The target is a DUF4296 domain-containing protein from a Lentimicrobiaceae bacterium.

Target sequence: MEIKRLKILALTVLLFLMSCDNNSKEKTTVPSVVLTEKQMVDIITDVQIIEQAINYRRGKNIKITNLKTKGFDAVFDHYGITDSIFLENLDYYNSNPVLMKSIMDSVNVYFKSMKNTEEMK

Starting minibinder: DRWKDLLKAFEYLENNGSLFTTPKETYRSFIRFLVRFLRSRQGMTDKSLKRILNAGKILGISGKEVEDILDDVEFFDDLFDDD

Computed backbone of the complex, before any changes:
Amino acid sequence: MEIKRLKILALTVLLFLMSCDNNSKEKTTVPSVVLTEKQMVDIITDVQIIEQAINYRRGKNIKITNLKTKGFDAVFDHYGITDSIFLENLDYYNSNPVLMKSIMDSVNVYFKSMKNTEEMK
Amino acid sequence: DRWKDLLKAFEYLENNGSLFTTPKETYRSFIRFLVRFLRSRQGMTDKSLKRILNAGKILGISGKEVEDILDDVEFFDDLFDDD
């Protein structure tokens, strides 16, 4: 635990320092398969539903292993992507903070819409 | 059949509570997803930590909050990862 805290602290400081020097260069590798902002919104929304379900199961003392190992795969299989394609696109959009923030704000809007639908039942 | 599992997750959440709807909750939930996903698929490597911390920086989730999420997942998920 203490080793991880030191690693997190060191990486946080390193990322802060790299931000000062790495403006505009952005040698982020273009993904092998480019996902649009809308595709990223759809994928992230669905994996976060799985994440929230895992969190609820944990709070209810229900086993989470099956959902944790297979739930994200089901989402990725539905969208026809792999772990590496998703992570390449995550790295790409993280190199453009304005776009990444926009994606996550759209995910939040979608959650509000879904919550309204579920509560109107 | 994959969509049926997603729909079951919705039914589960509907029976016990509601979806998160604030930006902060959405951002924190995404960081927790990354922690859980990367920990299970690649292990908590330096590259995985960088991905999580960089996403947190963009979304306003501090390194301390990321640490808290990491500790929560590592401790509590192992308790429910039977067999």

Every structure and every gain or loss in binding described here is a computational prediction, untested by measurement.

What happens when the binder takes Leu19→Met and Asp72→Met? The prediction is about level with the starting design, which remains the template. Loop residue 19 trades target Met114 for Phe111, another hydrophobic partner. In helix 3, Met72 gives up a salt bridge to target Arg58, apparently at little cost.

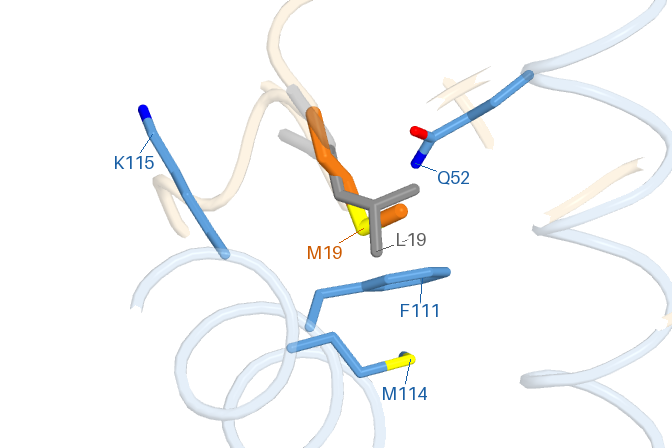
Leu19→Met near target Phe111 and Met114, with the old side chain gray, the new one orange and target residues blue. In every panel, a dashed line is a polar contact in that particular model; some don't hold up in repeat predictions, and the text doesn't count them.

How do Ser29→Tyr in helix 1 and Leu49→Ala in helix 2 fare? The modelled interaction hardly changes. Serine's hydrogen bond to target Gln48 gives way to a ring that lies against Glu51, Gln52 and Asn55, hydrogen-bonding to the last. Ala49 no longer reaches target Leu11, so gain and loss may cancel.

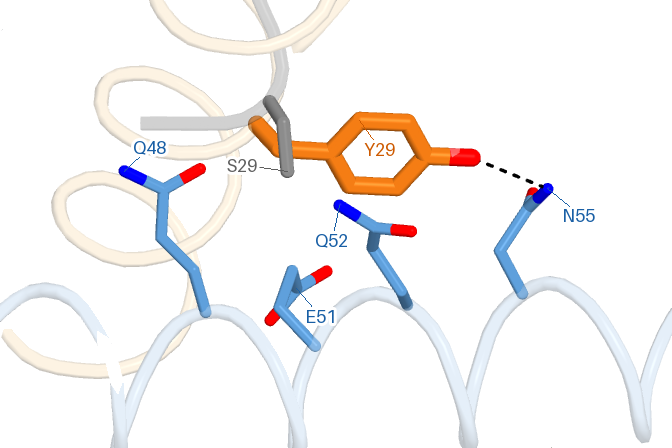
Ser29→Tyr with target Gln48, Glu51, Gln52 and Asn55.

Do the added hydroxyls of Phe20→Tyr and Ala55→Ser matter? In silico, this mutant ties with the template. Loop residue 20 keeps its contact and backbone hydrogen bond with target Gln52. Ser55, in helix 2, turns a glancing contact with target Asn94 into a hydrogen bond, while binder Asp77 loses its salt bridge to target Arg58.

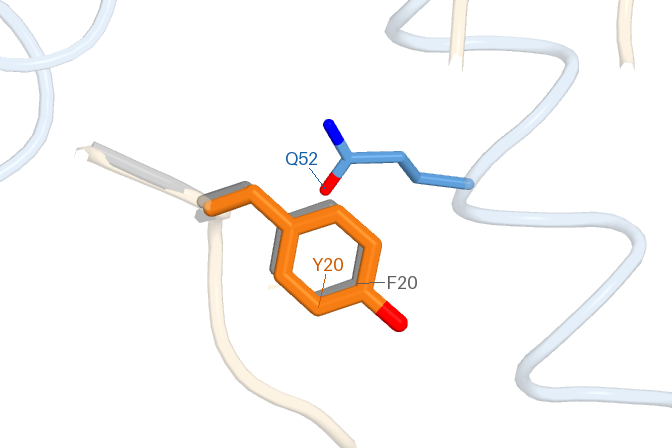
Phe20→Tyr beside target Gln52.

What about Asn54→Phe, alone in helix 2? Predicted binding is essentially unchanged. Asparagine only grazes target Leu15 and Asn94, whereas the ring rests against Asn94. That polar neighbour probably offers a hydrophobic group little reward.

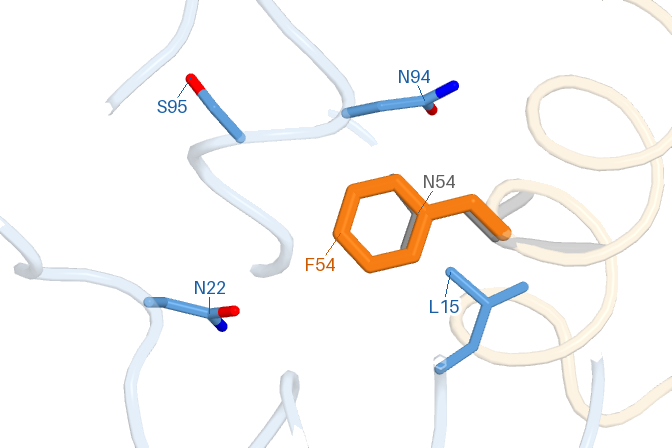
Asn54→Phe near target Leu15 and Asn94.

What does Phe20→Pro do to the binder's loop? It comes out ahead in the prediction and becomes the template. Proline stays against target Gln52 and also meets Phe111, as does binder Leu19. The backbone hydrogen bond to Gln52 now comes from binder Ser18, and binder Arg2 gains a salt bridge to target Asp46. Since tyrosine here brought no gain, proline's compact, rigid ring may help by holding the loop in a suitable shape.

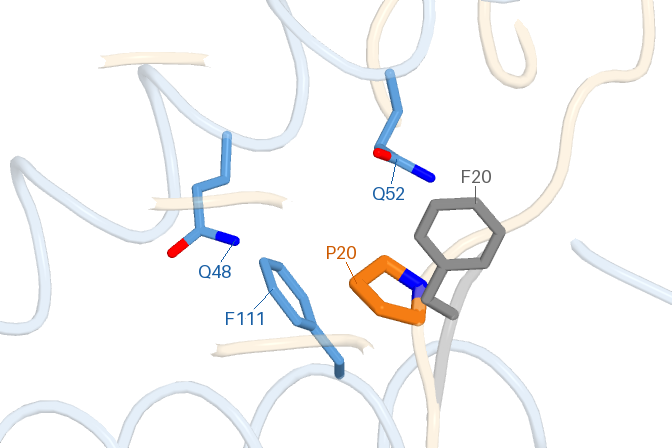
Phe20→Pro with target Gln48, Gln52 and Phe111.

With Pro20 in place, how do Leu6→Ala and Phe76→Asp compare? They leave the modelled interaction about where it was. Ala6, in the N-terminal loop, retains only a trace of leucine's contact with target Asp46 and Ile49. Asp76, in helix 3, stays beside target Arg58 and adds a salt bridge to it, possibly compensating.

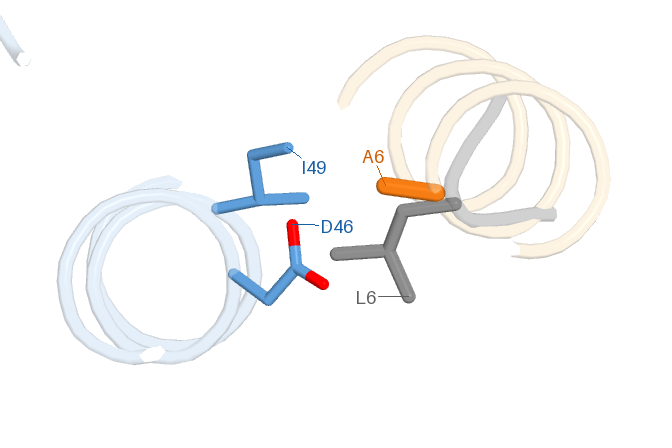
Leu6→Ala beside target Asp46 and Ile49.

Next, what comes of Asp5→Glu and Leu53→Arg? The mutant neither outperforms nor underperforms in silico. Loop residue 5 loses only a faint contact with target Met114. In helix 2, charged Arg53 abandons hydrophobic target Ile8 and Leu11, as does binder Leu49, which suggests that this patch contributes little.

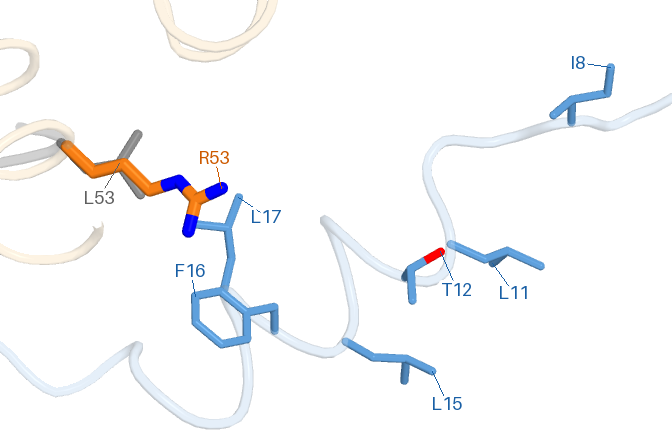
Leu53→Arg near target Ile8, Leu11 and Leu15.

What if two side chains shrink, with Tyr12→Ala and Ala55→Gly? The modelled interaction gets weaker, and the template stands. Loop residue 12 loses target Glu119 and Met120, and residue 55 its light touch on Asn94. Binder Arg2 and Leu6 also let go of target Asp46. The missing ring could be responsible, but so could glycine, which tends to destabilize helices.

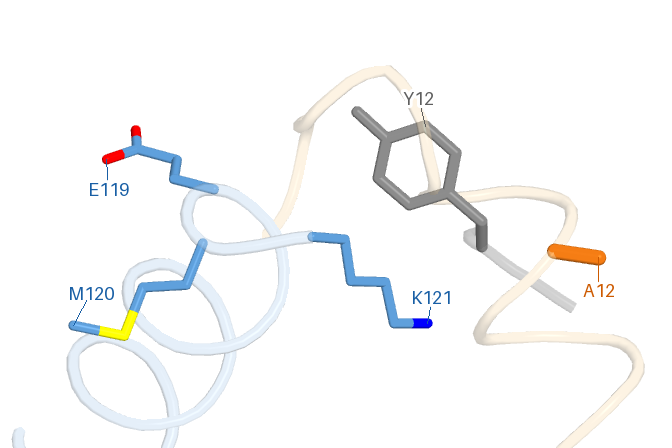
Tyr12→Ala near target Glu119, Met120 and Lys121.

How does Leu6→Tyr do by itself? It comes out behind in the prediction and is dropped. Leucine sits against target Asp46 and Ile49, but tyrosine merely brushes Ile50, and binder Arg2 loses its salt bridge to Asp46. Alanine was tolerated in a double mutant, so the trouble is probably bulk displacing the loop.

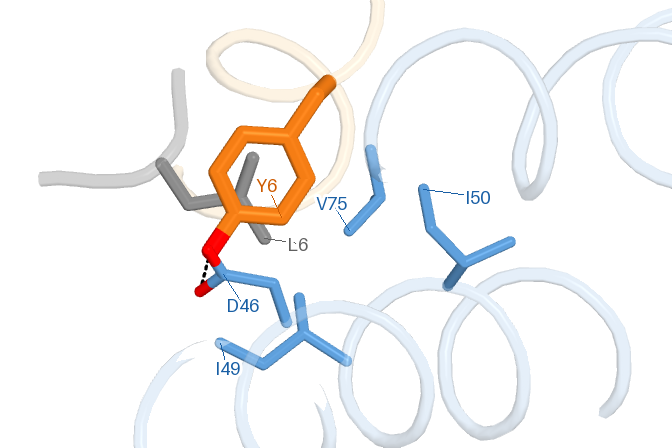
Leu6→Tyr near target Asp46, Ile49 and Ile50, with the old binder laid onto the new pose.

Where do Thr21→Pro and Phe76→Leu lead? To a predicted draw, so neither is kept. Loop residue 21 loosens its contact with target Lys115, while residue 76 exchanges its ring's contact with target Arg58 for a backbone hydrogen bond. Proline evidently does not bring a gain everywhere in this loop.

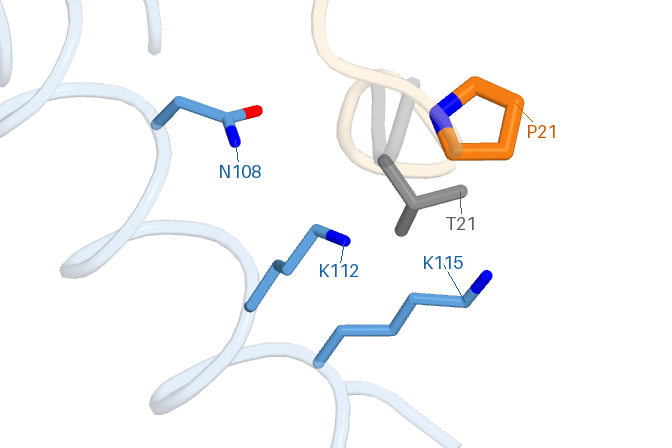
Thr21→Pro near target Asn108, Lys112 and Lys115.

What is the effect of Leu13→Lys with Phe33→Tyr? Computed binding stays much the same. In helix 1, Tyr33 preserves phenylalanine's contacts with target Val47, Glu51, Phe72 and Phe86. Lys13 leaves target Ile49, Gln52 and Met120, and its loop rearranges, with binder Lys4 replacing Arg2 in the salt bridge to target Asp46. That substitute may cushion the loss.

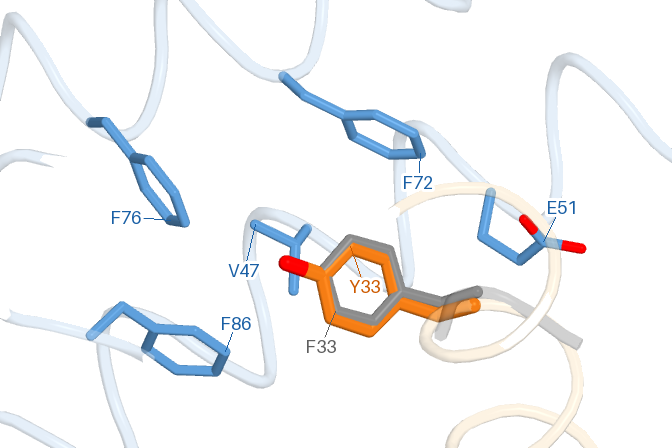
Phe33→Tyr among target Val47, Glu51, Phe72 and Phe86.

And Asp5→Val together with Arg51→Trp? This mutant underperforms in silico and is set aside. In helix 2, arginine lies against target Leu87 and forms a salt bridge with Asp91. Tryptophan spreads across target Leu90, Asp91 and Asn94 and makes hydrogen bonds, but cannot pair charges. Val5 loses a marginal contact with target Met114, and binder Arg2 parts from target Asp46. The lost salt bridges may outweigh the new contacts, though neither mutation is tested alone.

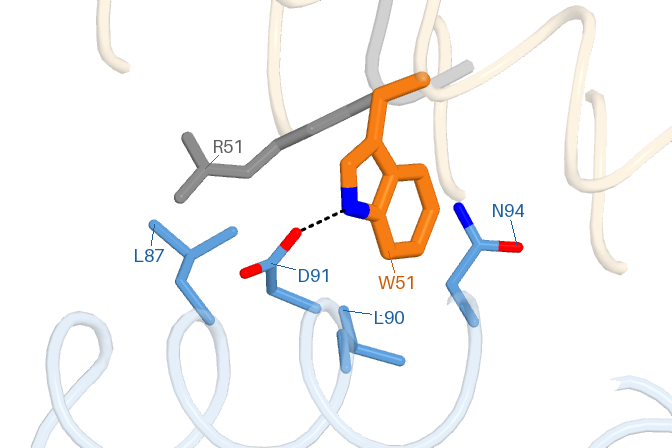
Arg51→Trp with target Leu87, Leu90, Asp91 and Asn94.

Does Asn15→Arg, in the loop, change anything? The prediction barely moves. Both side chains only skim target Tyr56, and the added charge finds no partner.

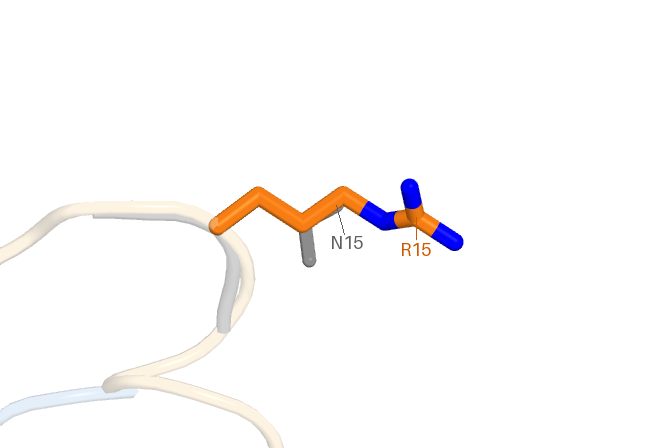
Asn15→Arg, with no target residue close enough to draw.

How does the binder respond to Phe76→Gln and Asp81→Pro? The modelled interaction gets stronger, and this mutant becomes the template. Gln76 lies along target Arg58 and Gly59 and hydrogen-bonds to Asn55, a bond that neither aspartate nor leucine made. Pro81, in the C-terminal loop, forfeits a hydrogen bond to target Thr65 and a salt bridge to Lys68. However, binder Arg39 no longer sits near the like-charged Lys68, and binder Phe10 and Glu14 reach target Ile64. The gain may reflect this wider resettling and cannot be assigned to either mutation.

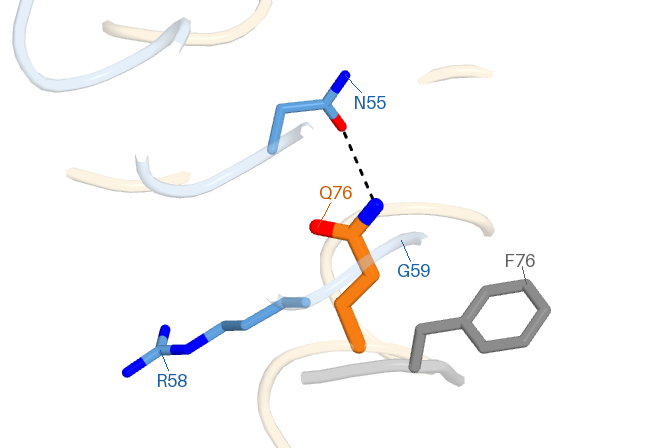
Phe76→Gln with target Asn55, Arg58 and Gly59.

On this template, what do Tyr27→Trp and Glu74→Ala bring? No appreciable change in silico. Trp27, in helix 1, stays against target Met104 but loses tyrosine's hydrogen bond to Asp105. Ala74, in helix 3, drops a salt bridge to target Lys4. Neither polar link appears essential.

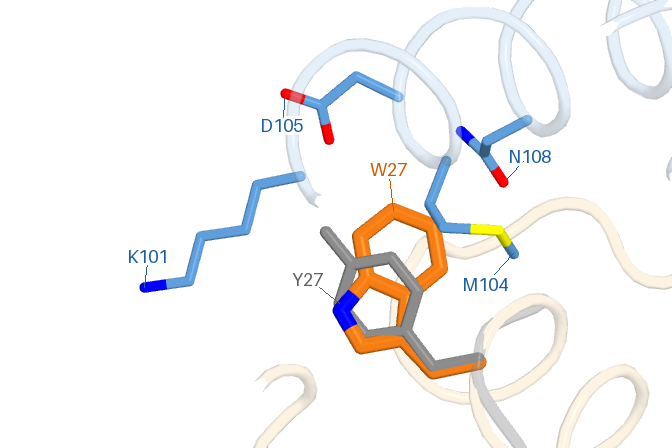
Tyr27→Trp near target Met104 and Asp105.

Can Tyr27→Leu and Phe33→Met stand in for the rings in helix 1? The mutant draws level in the prediction, so the template stays. Leu27 keeps target Met104 without bonding to Asp105, and Met33 keeps target Val47, Glu51 and Phe72 but loses Phe86. Hydrophobic character seems to matter more here than aromaticity.

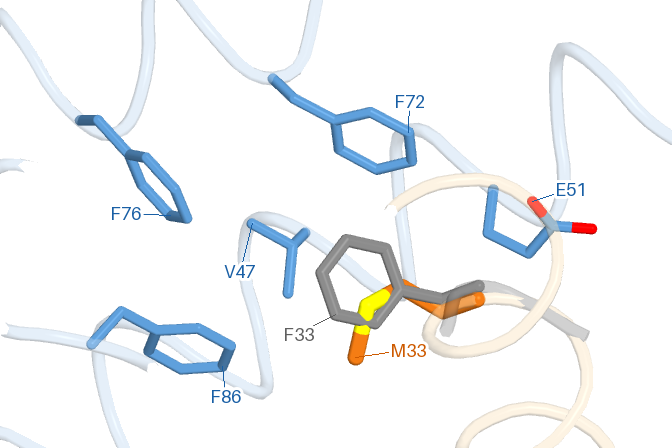
Phe33→Met among target Val47, Glu51, Phe72 and Phe86.

The best design overall carries Phe20→Pro, Phe76→Gln and Asp81→Pro. It comes out far ahead of the starting design in the prediction, with a confidently modelled interface.

Final sequence: DRWKDLLKAFEYLENNGSLPTTPKETYRSFIRFLVRFLRSRQGMTDKSLKRILNAGKILGISGKEVEDILDDVEFQDDLFPDD

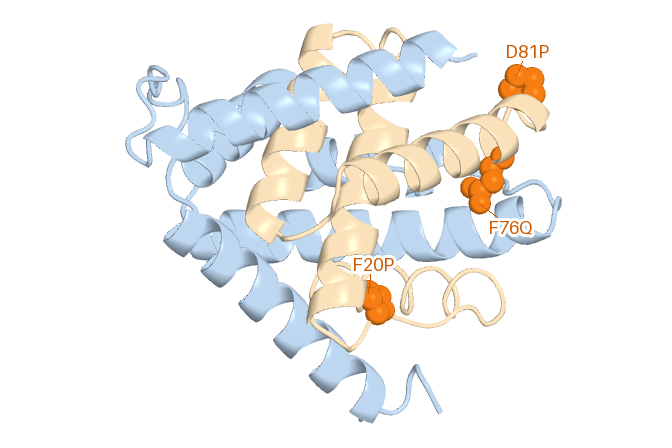
The whole final complex, with the target pale blue, the binder pale orange and the changed side chains as orange spheres.

So what does this target want? The predictions favor a hydrophobic face on binder helix 1. Phe30 meets target Ile44, Leu90, Met100 and Met104, while Phe33 and Phe37 share target Phe72, although positions 30 and 37 were never varied. Positions 27 and 33 accept other sizeable, largely hydrophobic side chains. Around this face lie complementary charges: binder Arg32 and Arg36 with target Glu51, binder Arg41 with target Asp73 and Asp83, and binder Arg51 with target Asp91.

The predictions also favor proline at binder position 20, against target Gln52 and Phe111, and the combination of Pro81 with a Gln76 that bonds to target Asn55. Binder Leu49 and Leu53, facing the target's N-terminal helix, seem more dispensable.

They disfavor tyrosine at binder position 6, and the pairs Ala12 with Gly55 and Val5 with Trp51. Each of those mutants loses the salt bridge to target Asp46, so a nearby positive side chain such as binder Arg2 looks worth keeping. Extra bulk or an extra hydrogen bond does not by itself ensure stronger predicted binding.